An arginine on an exposed strand, offering a positive charge right beside backbone that a binder can pair with, is the most distinctive residue of this site. The target was a bacterial YkgJ family cysteine cluster protein.

Target sequence: MTPMPLSKKYEILVASADLAFREMRSQYPSCVTCAPHCSDCCHAVFGLFLIEAAHMRFHFEELTEKEKRRTVSRAAEAEKEMERIIEETRRGKELQGSFLPEKARVRCPLLNEADECVLYSYRPLTCRVYGIPTAIKGNARVCWKTKFNKDKTYPVFNLDEANRKLYQLSMEFLKQAGGSDPSKAGFLVSVSKVITASMDDLIKQVFL

The starting minibinder had 69 residues, forming a short strand and three helices: MYIKLDEDSFDEILQRYIMHIYLQENYEEFKEAIMKRNGVSEEEAEEQLYEIMMDRFKEDFEDFLKRIR

Co-folded model of the target and the binder:
């Protein structure tokens, strides 16, 4: 029996996230506030698993040369801001013994000047569920712009389970790419790193 | 499954990513420390590090750092 390609397994996983979003919008239409040109979640700082990075990088290469150049320029700006945040975190640990940055926001390089994601159809998993209740370790959270009532209970998307599946797919991807330590598949990368490096360089810099 | 929403929605994702960066920069050191202090195999230490990387609060991560010193 021929195993399913990793790209197909990943697409099935993100399709389940899209289904969860659509079901929540159907059941709670007044609570889900996501709309065209709403870009708040595009300023949240989060990392991508390797399988998400690979998928995004492949489709990034399919953009026009003009749009790729614009995106690379935005990525350079985002990377400078990320470096500042990381350095402040390191100083905070040395001086205060804790990690800080509260309220840091970095504009996603994929968000163009019209507040539209240039790779919208190929968004990583977090982007697809940010606007609905999601749970990590039994703790449910949602975008602050939604109208879900904090005093109520809601069905949730299980982000722990999704992350475990992303980790497993990333582990298999890293093995196929020649990685000597598949456990590093839990490492995360920023969108700006995905945009500014080849997959080979990204793997060497972060996962080897 | 139905869960009550937490008051803080945004900061956890950001803090998890920042904690991942710190852990990633020191990954081998932490793995060796876990193997030594807990008397576990490399594979077991890797699994423990995965659970820490998926941890939702920086306070739990700070407690981990104290335990492995």
């Amino acid at each position: 029996m021929t195993p399913m390609p990793l790209s197909k397994k990943y697409e099935i996983l993100v399709a389940s996230a899209d289904l969860a979003f659509r079901e929540m919008r159907s059941q709670y239409p007044s609570c889900v506030t996501c709309a065209p040109h709403c870009s708040d979640c595009c300023h949240a700082v989060f990392g991508l698993f390797l399988i998400e990075a690979a998928h995004m990088r492949f489709h990034f290469e399919e953009l026009t040369e003009k749009e790729k150049r614009r995106t690379v320029s935005r990525a350079a700006e985002a990377e400078k801001e990320m470096e500042r945040i990381i350095e402040e975190t390191r100083r905070g640990k040395e001086l205060q013994g804790s990690f800080l940055p509260e309220k840091a926001r970095v504009r996603c390089p994929l968000l163009n000047e019209a507040d539209e994601c240039v790779l919208y159809s190929y968004r990583p998993l977090t982007c697809r569920v940010y606007g609905i209740p999601t749970a990590i370790k039994g703790n449910a959270r949602v975008c602050w712009k939604t109208k879900f009532n904090k005093d109520k209970t809601y069905p949730v998307f299980n982000l722990d389970e999704a992350n475990r599946k992303l980790y497993q797919l990333s582990m298999e991807f890293l093995k196929q790419a020649g990685g000597s330590d598949p456990s590093k598949a839990g490492f995360l990368v920023s969108v700006s790193k995905v945009i500014t490096a080849s997959m080979d360089d990204l793997i060497k810099q972060v996962f080897l | 499954m139905y869960i009550k929403l937490d008051e803080d929605s945004f900061d956890e994702i950001l803090q998890r990513y920042i904690m991942h960066i710190y852990l990633q920069e020191n990954y081998e050191e932490f793995k060796e420390a876990i193997m030594k202090r807990n008397g576990v195999s490399e594979e077991e230490a890797e699994e423990q590090l995965y659970e820490i990387m998926m941890d939702r609060f920086k306070e739990d991560f700070e407690d981990f750092l104290k335990r492995i010193r």

All structures and binding effects here are model predictions, and experiments might show otherwise. Each variant was built on the best design so far, called the reference, and compared with it.

Y27→F/E62→L gave a predicted loss. On the binder's first helix, Y27 had hydrogen-bonded to target S183 and rested against K184 and F187. Phenylalanine, lacking the hydroxyl, kept only F187. On the third helix, L62 touched target G97 in place of S98 and F99, giving up a hydrogen bond to the F99 backbone. Either edit could have been responsible.

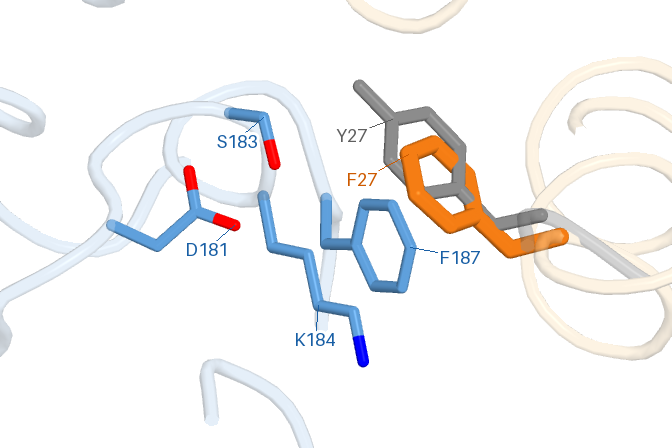
Y27→F beside target S183, K184 and F187, with the old side chain gray, the new one orange and target residues blue. Throughout, dashed lines are the polar contacts of just the one model drawn; the discussion ignores those that don't recur across predictions.

With I13→M, predicted binding was improved. This first-helix position kept its contact with target F46 and now reached Y130 too, probably because methionine is longer and more flexible. The variant became the reference despite losing the hydrogen bonds from binder K58 and E62 to the target F99 backbone.

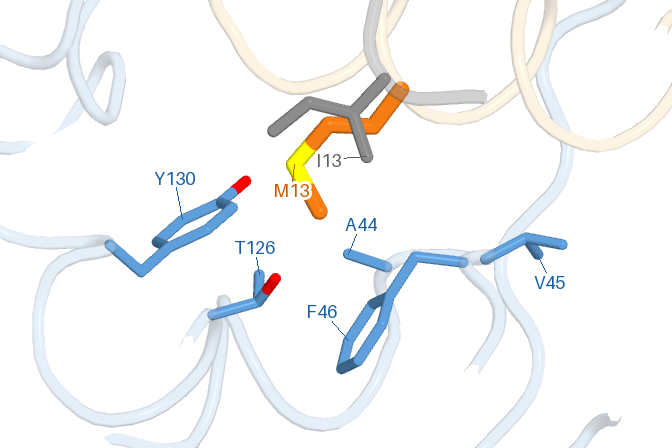
I13→M among target A44, F46 and Y130.

Y22→I/Y27→H reduced predicted binding. I22, on the first helix, still touched target F99. H27 preserved the contacts with target S183, K184 and F187, but lacked the hydrogen bond to D181 that tyrosine made in this reference. Histidine's shorter reach may have mattered, though so might the loss of the ring at position 22.

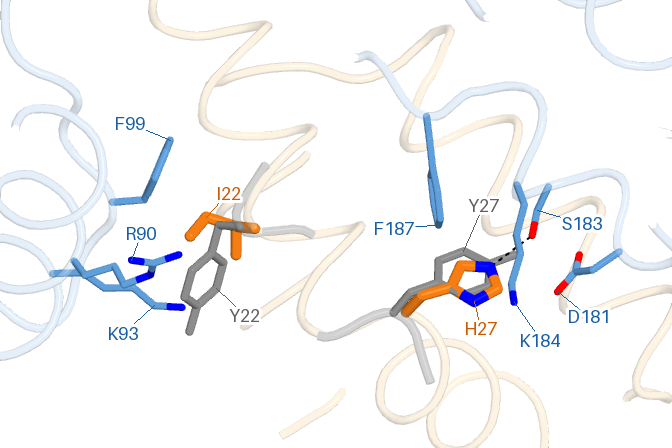
Y22→I/Y27→H with target F99, D181, S183 and F187.

Y50→F left predicted binding about unchanged. On the second helix, tyrosine had leaned on target Y167, while phenylalanine also touched F49, R164 and G186. The hydroxyl seemed dispensable, but the added contacts brought no clear benefit, and the edit was not kept.

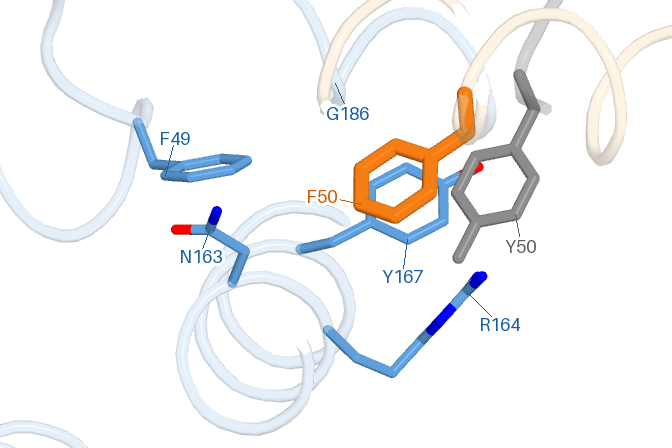
Y50→F near target F49, R164, Y167 and G186.

K4→R/D11→E produced a predicted gain and was carried forward. In the binder's opening loop, K4 had touched target D151, whereas R4 made a backbone-to-backbone hydrogen bond with target A140, despite lying near the similarly charged R141. On the first helix, E11 reached target K103, where the shorter aspartate had no stable partner. Backbone pairing, longer reach or both could explain the gain.

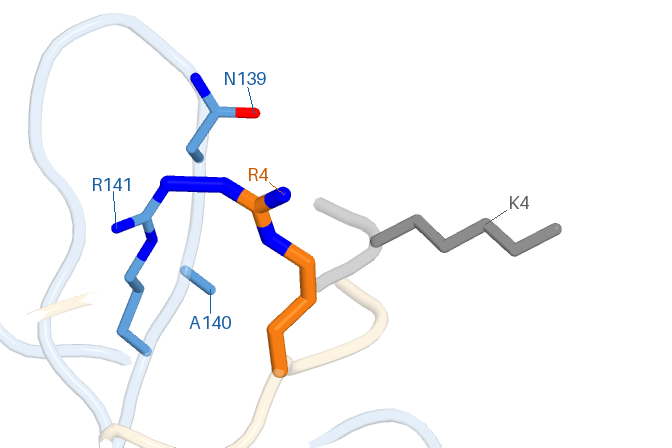
K4→R beside target N139, A140 and R141, with the old binder laid onto the new pose.

Y27→A caused a large predicted loss. Alanine still touched target F187 but gave up the hydrogen bonds to D181 and S183 and the packing against D181 and K184. As a lone edit, it showed that Y27 mattered in the model, probably because its ring and hydroxyl together suit this partly polar patch.

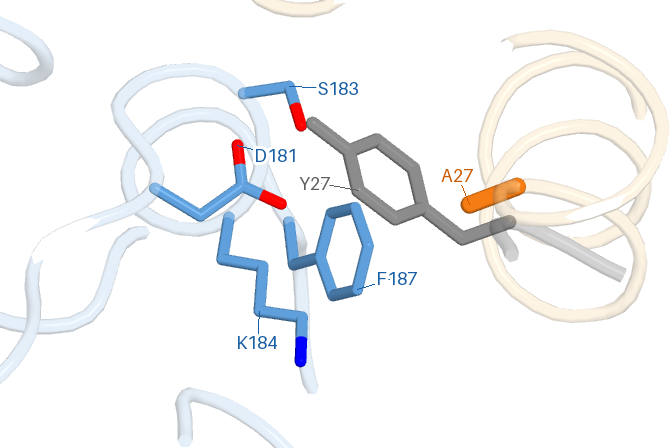
Y27→A facing target D181, S183, K184 and F187.

Predicted binding was sharply reduced by S9→R/Y17→S. Binder S9, in a loop, had no lasting contact, while Y17 on the first helix had sat against target V45, F46, G47 and M82. The variant could not be placed reliably, so its contacts were unknown. Removing a ring from that hydrophobic surface was a plausible cause, although the arginine may have contributed.

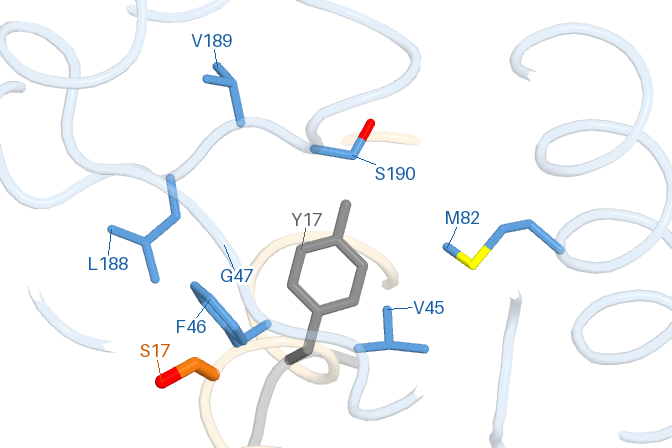
Y17→S with target V45, F46, G47 and M82.

D6→L/Y17→W brought a predicted gain and became the reference. W17 kept target V45, F46 and G47 and exchanged M82 for L188, V189 and S190, suggesting that the larger ring bridged the two loops well. On the binder's strand, D6 had only grazed the target, while L6 paired its backbone with target A140 and V142. Neither edit was tested alone.

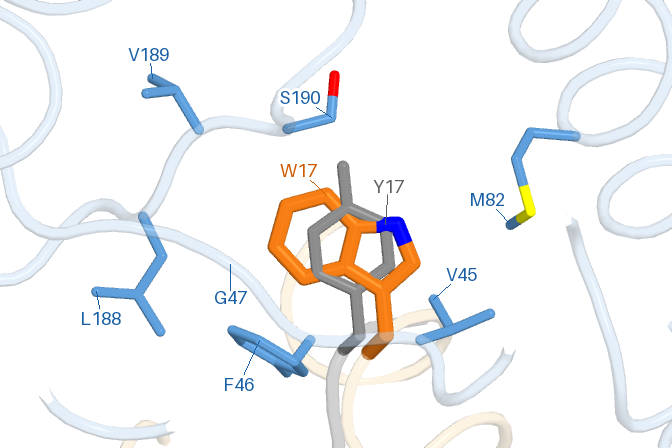
Y17→W among target V45, F46, L188 and V189.

K31→G led to a large predicted loss. The first-helix lysine had formed a salt bridge with target D181, and no dependable binding arrangement emerged without it. Glycine both removes the charge and tends to weaken helices, so either effect was possible.

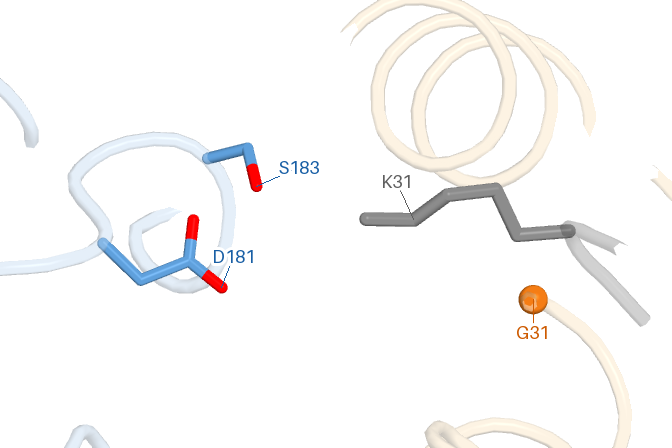
K31→G near target D181 and S183.

L14→M/Q24→W greatly reduced predicted binding. On the first helix, L14 had nestled among target V45, M82, I85, P101 and A104, while Q24 had touched target F187 and hydrogen-bonded to the L188 backbone. The new complex was too uncertain to interpret, but a bulky tryptophan may have fitted poorly where a slim amide had been.

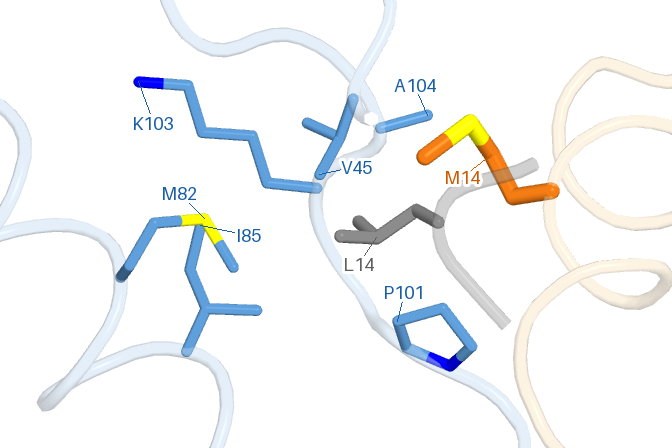
L14→M among target V45, M82, I85 and A104, with the variant laid onto the earlier design's pose.

F10→I/Q24→W also gave a large predicted loss. F10, at the start of the first helix, had contacted target D40, H43, A44, A104, R105 and Y130. Again the binder had no trustworthy placement. The shared Q24→W edit was the natural suspect, though it was never isolated.

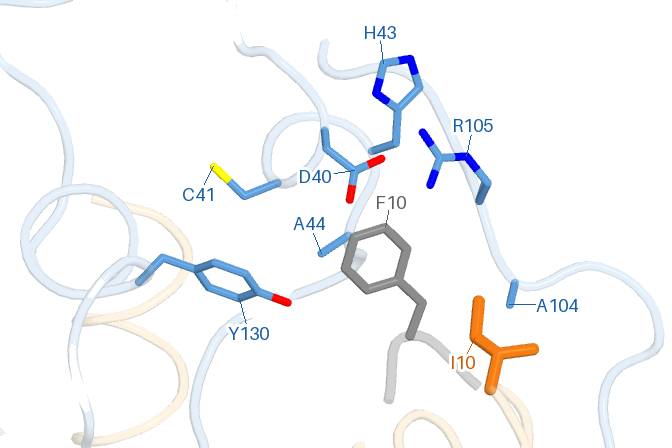
F10→I near target D40, H43, R105 and Y130, with the variant laid onto the earlier design's pose.

For Y50→G/E62→F, predicted binding was reduced. Y50 had lain against target R164 and Y167, whereas glycine only brushed Y167 and S183. F62 settled against target K93 and G97, where glutamate had made only marginal contacts nearby. That new packing may have been too little to offset a missing ring and a more flexible second helix.

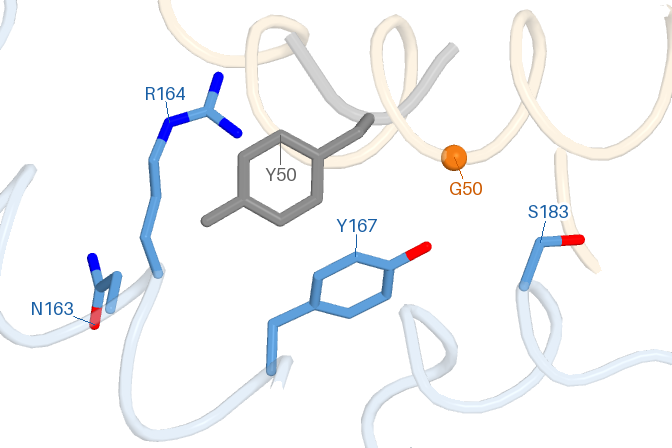
Y50→G beside target R164, Y167 and S183.

F10→P/Y50→F made no clear difference to predicted binding and was not kept. Proline held on to target D40, H43, A44 and R105 while losing A104 and Y130, and F50 added target G186. Proline is often tolerated at the beginning of a helix, which may explain why so drastic a swap was accommodated.

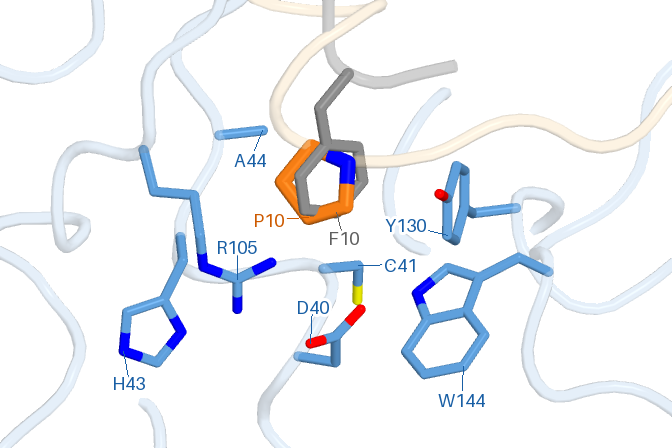
F10→P with target D40, H43, A44 and R105.

Predicted binding stayed about level with L6→I/E51→D, so the reference stood. I6 retained the backbone bonds to target A140 and V142 and added contacts with N139 and R141. On the second helix, the shorter D51 kept a salt bridge to target K137 but lost the one to R164. The edits may each have been neutral, or may have cancelled out.

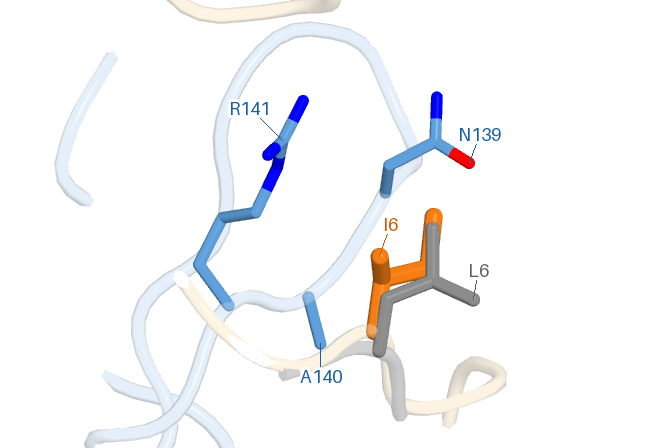
L6→I alongside target N139, A140 and R141.

E7→A/M19→F resulted in a predicted loss. On the binder's strand, E7 had touched target W144 and formed a salt bridge with K150, which alanine scarcely reached. The backbone bond from binder L6 to target V142 also disappeared. F19, on the first helix, added target T89 and L100 to its F99 contact, so the loosened strand seemed the likelier cause.

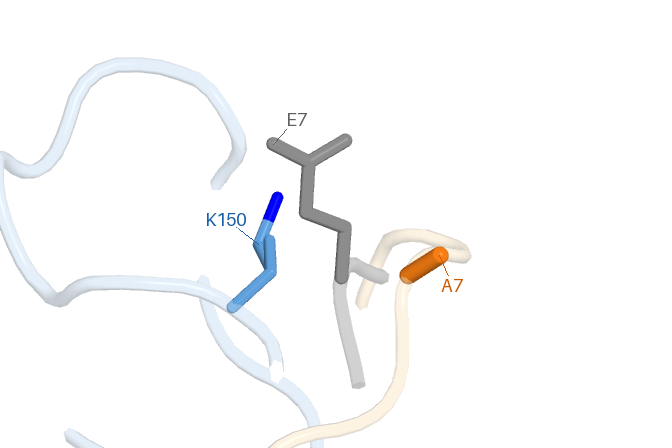
E7→A near target K150, with the old binder laid onto the new pose.

E12→M/E47→R reduced predicted binding. On the first helix, M12 still touched target R141 but could not replace glutamate's salt bridge. On the second, E47 had paired with target R164, and R47 found no steady partner. Both edits removed acids facing arginines, which suggested that charge matching mattered in at least one place.

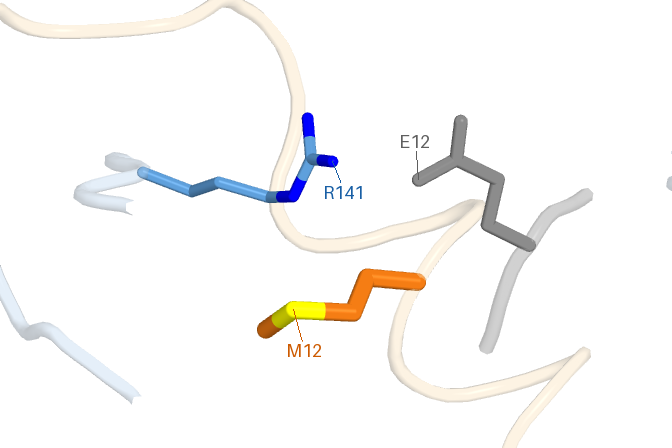
E12→M beside target R141.

A large predicted loss followed D55→Q. In the loop after the second helix, aspartate had only skimmed target K137, and glutamine made no persistent contact. Elsewhere, binder D8 lost its hold on target Y130, but the contacts did not explain the size of the effect.

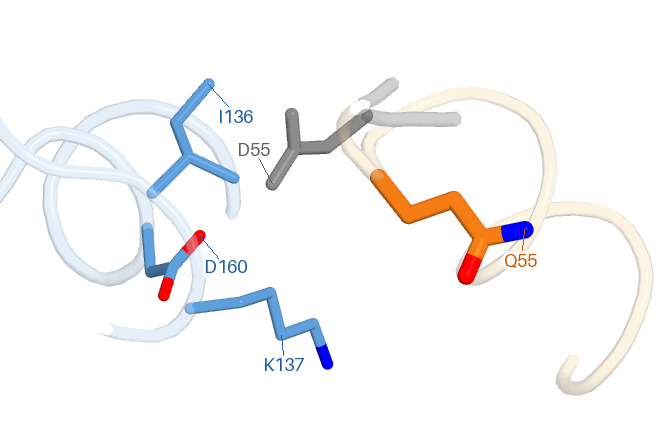
D55→Q near target I136, K137 and D160.

With E7→D/F10→P, predicted binding was improved, and both edits were kept. D7 preserved the contact with target W144 and the salt bridge to K150, and its backbone gained a hydrogen bond to target R141. P10 again touched target D40, H43, A44 and R105. Since proline had made no clear difference alongside Y50→F, the shorter acid may have helped, either alone or together with it.

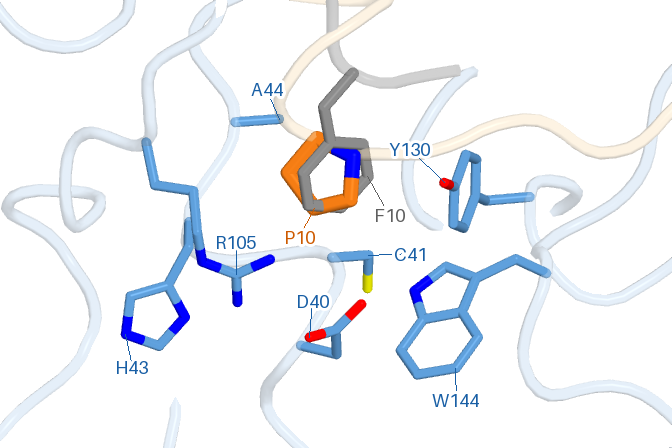
F10→P among target D40, H43, R105 and W144.

That variant was the best overall, with a confidently modelled interface and a large predicted gain over the start. It carried K4→R/D6→L/E7→D/F10→P/D11→E/I13→M/Y17→W.

Final sequence: MYIRLLDDSPEEMLQRWIMHIYLQENYEEFKEAIMKRNGVSEEEAEEQLYEIMMDRFKEDFEDFLKRIR

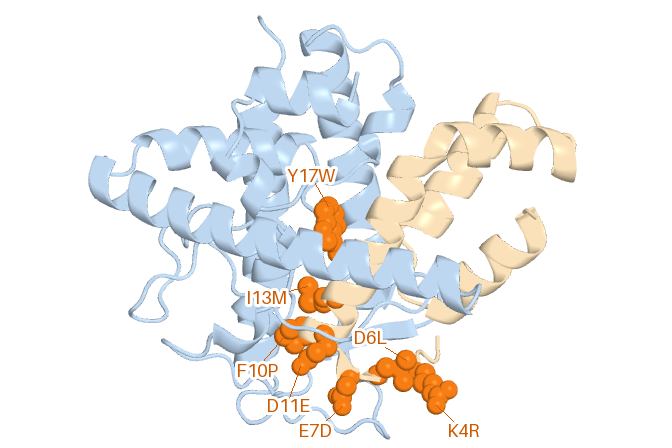
The final complex, with the target pale blue, the binder pale orange and side chains that differ from the start shown as orange spheres.

The predictions favored a binder whose residues 4 to 8 paired their backbone with target A140, V142 and W144, with an acid at position 7 facing target K150. Along the first helix, they favored methionine at 13 against target F46 and Y130, and a large aromatic at 17 between target F46 and L188. The best design also kept leucine at 14, glutamine at 24 for the target L188 backbone, tyrosine at 27 for target S183 and F187, and acids at 12 and 47 opposite target R141 and R164. Binder position 10 accepted phenylalanine or proline, and position 50 either tyrosine or phenylalanine.

The clearest things to avoid, each a large predicted loss on its own, were alanine at binder position 27, glycine at 31 and glutamine at 55. Paired edits argued less directly against a small residue at 17, tryptophan at 24, glycine at 50 and removing the acids that faced the target's basic side chains.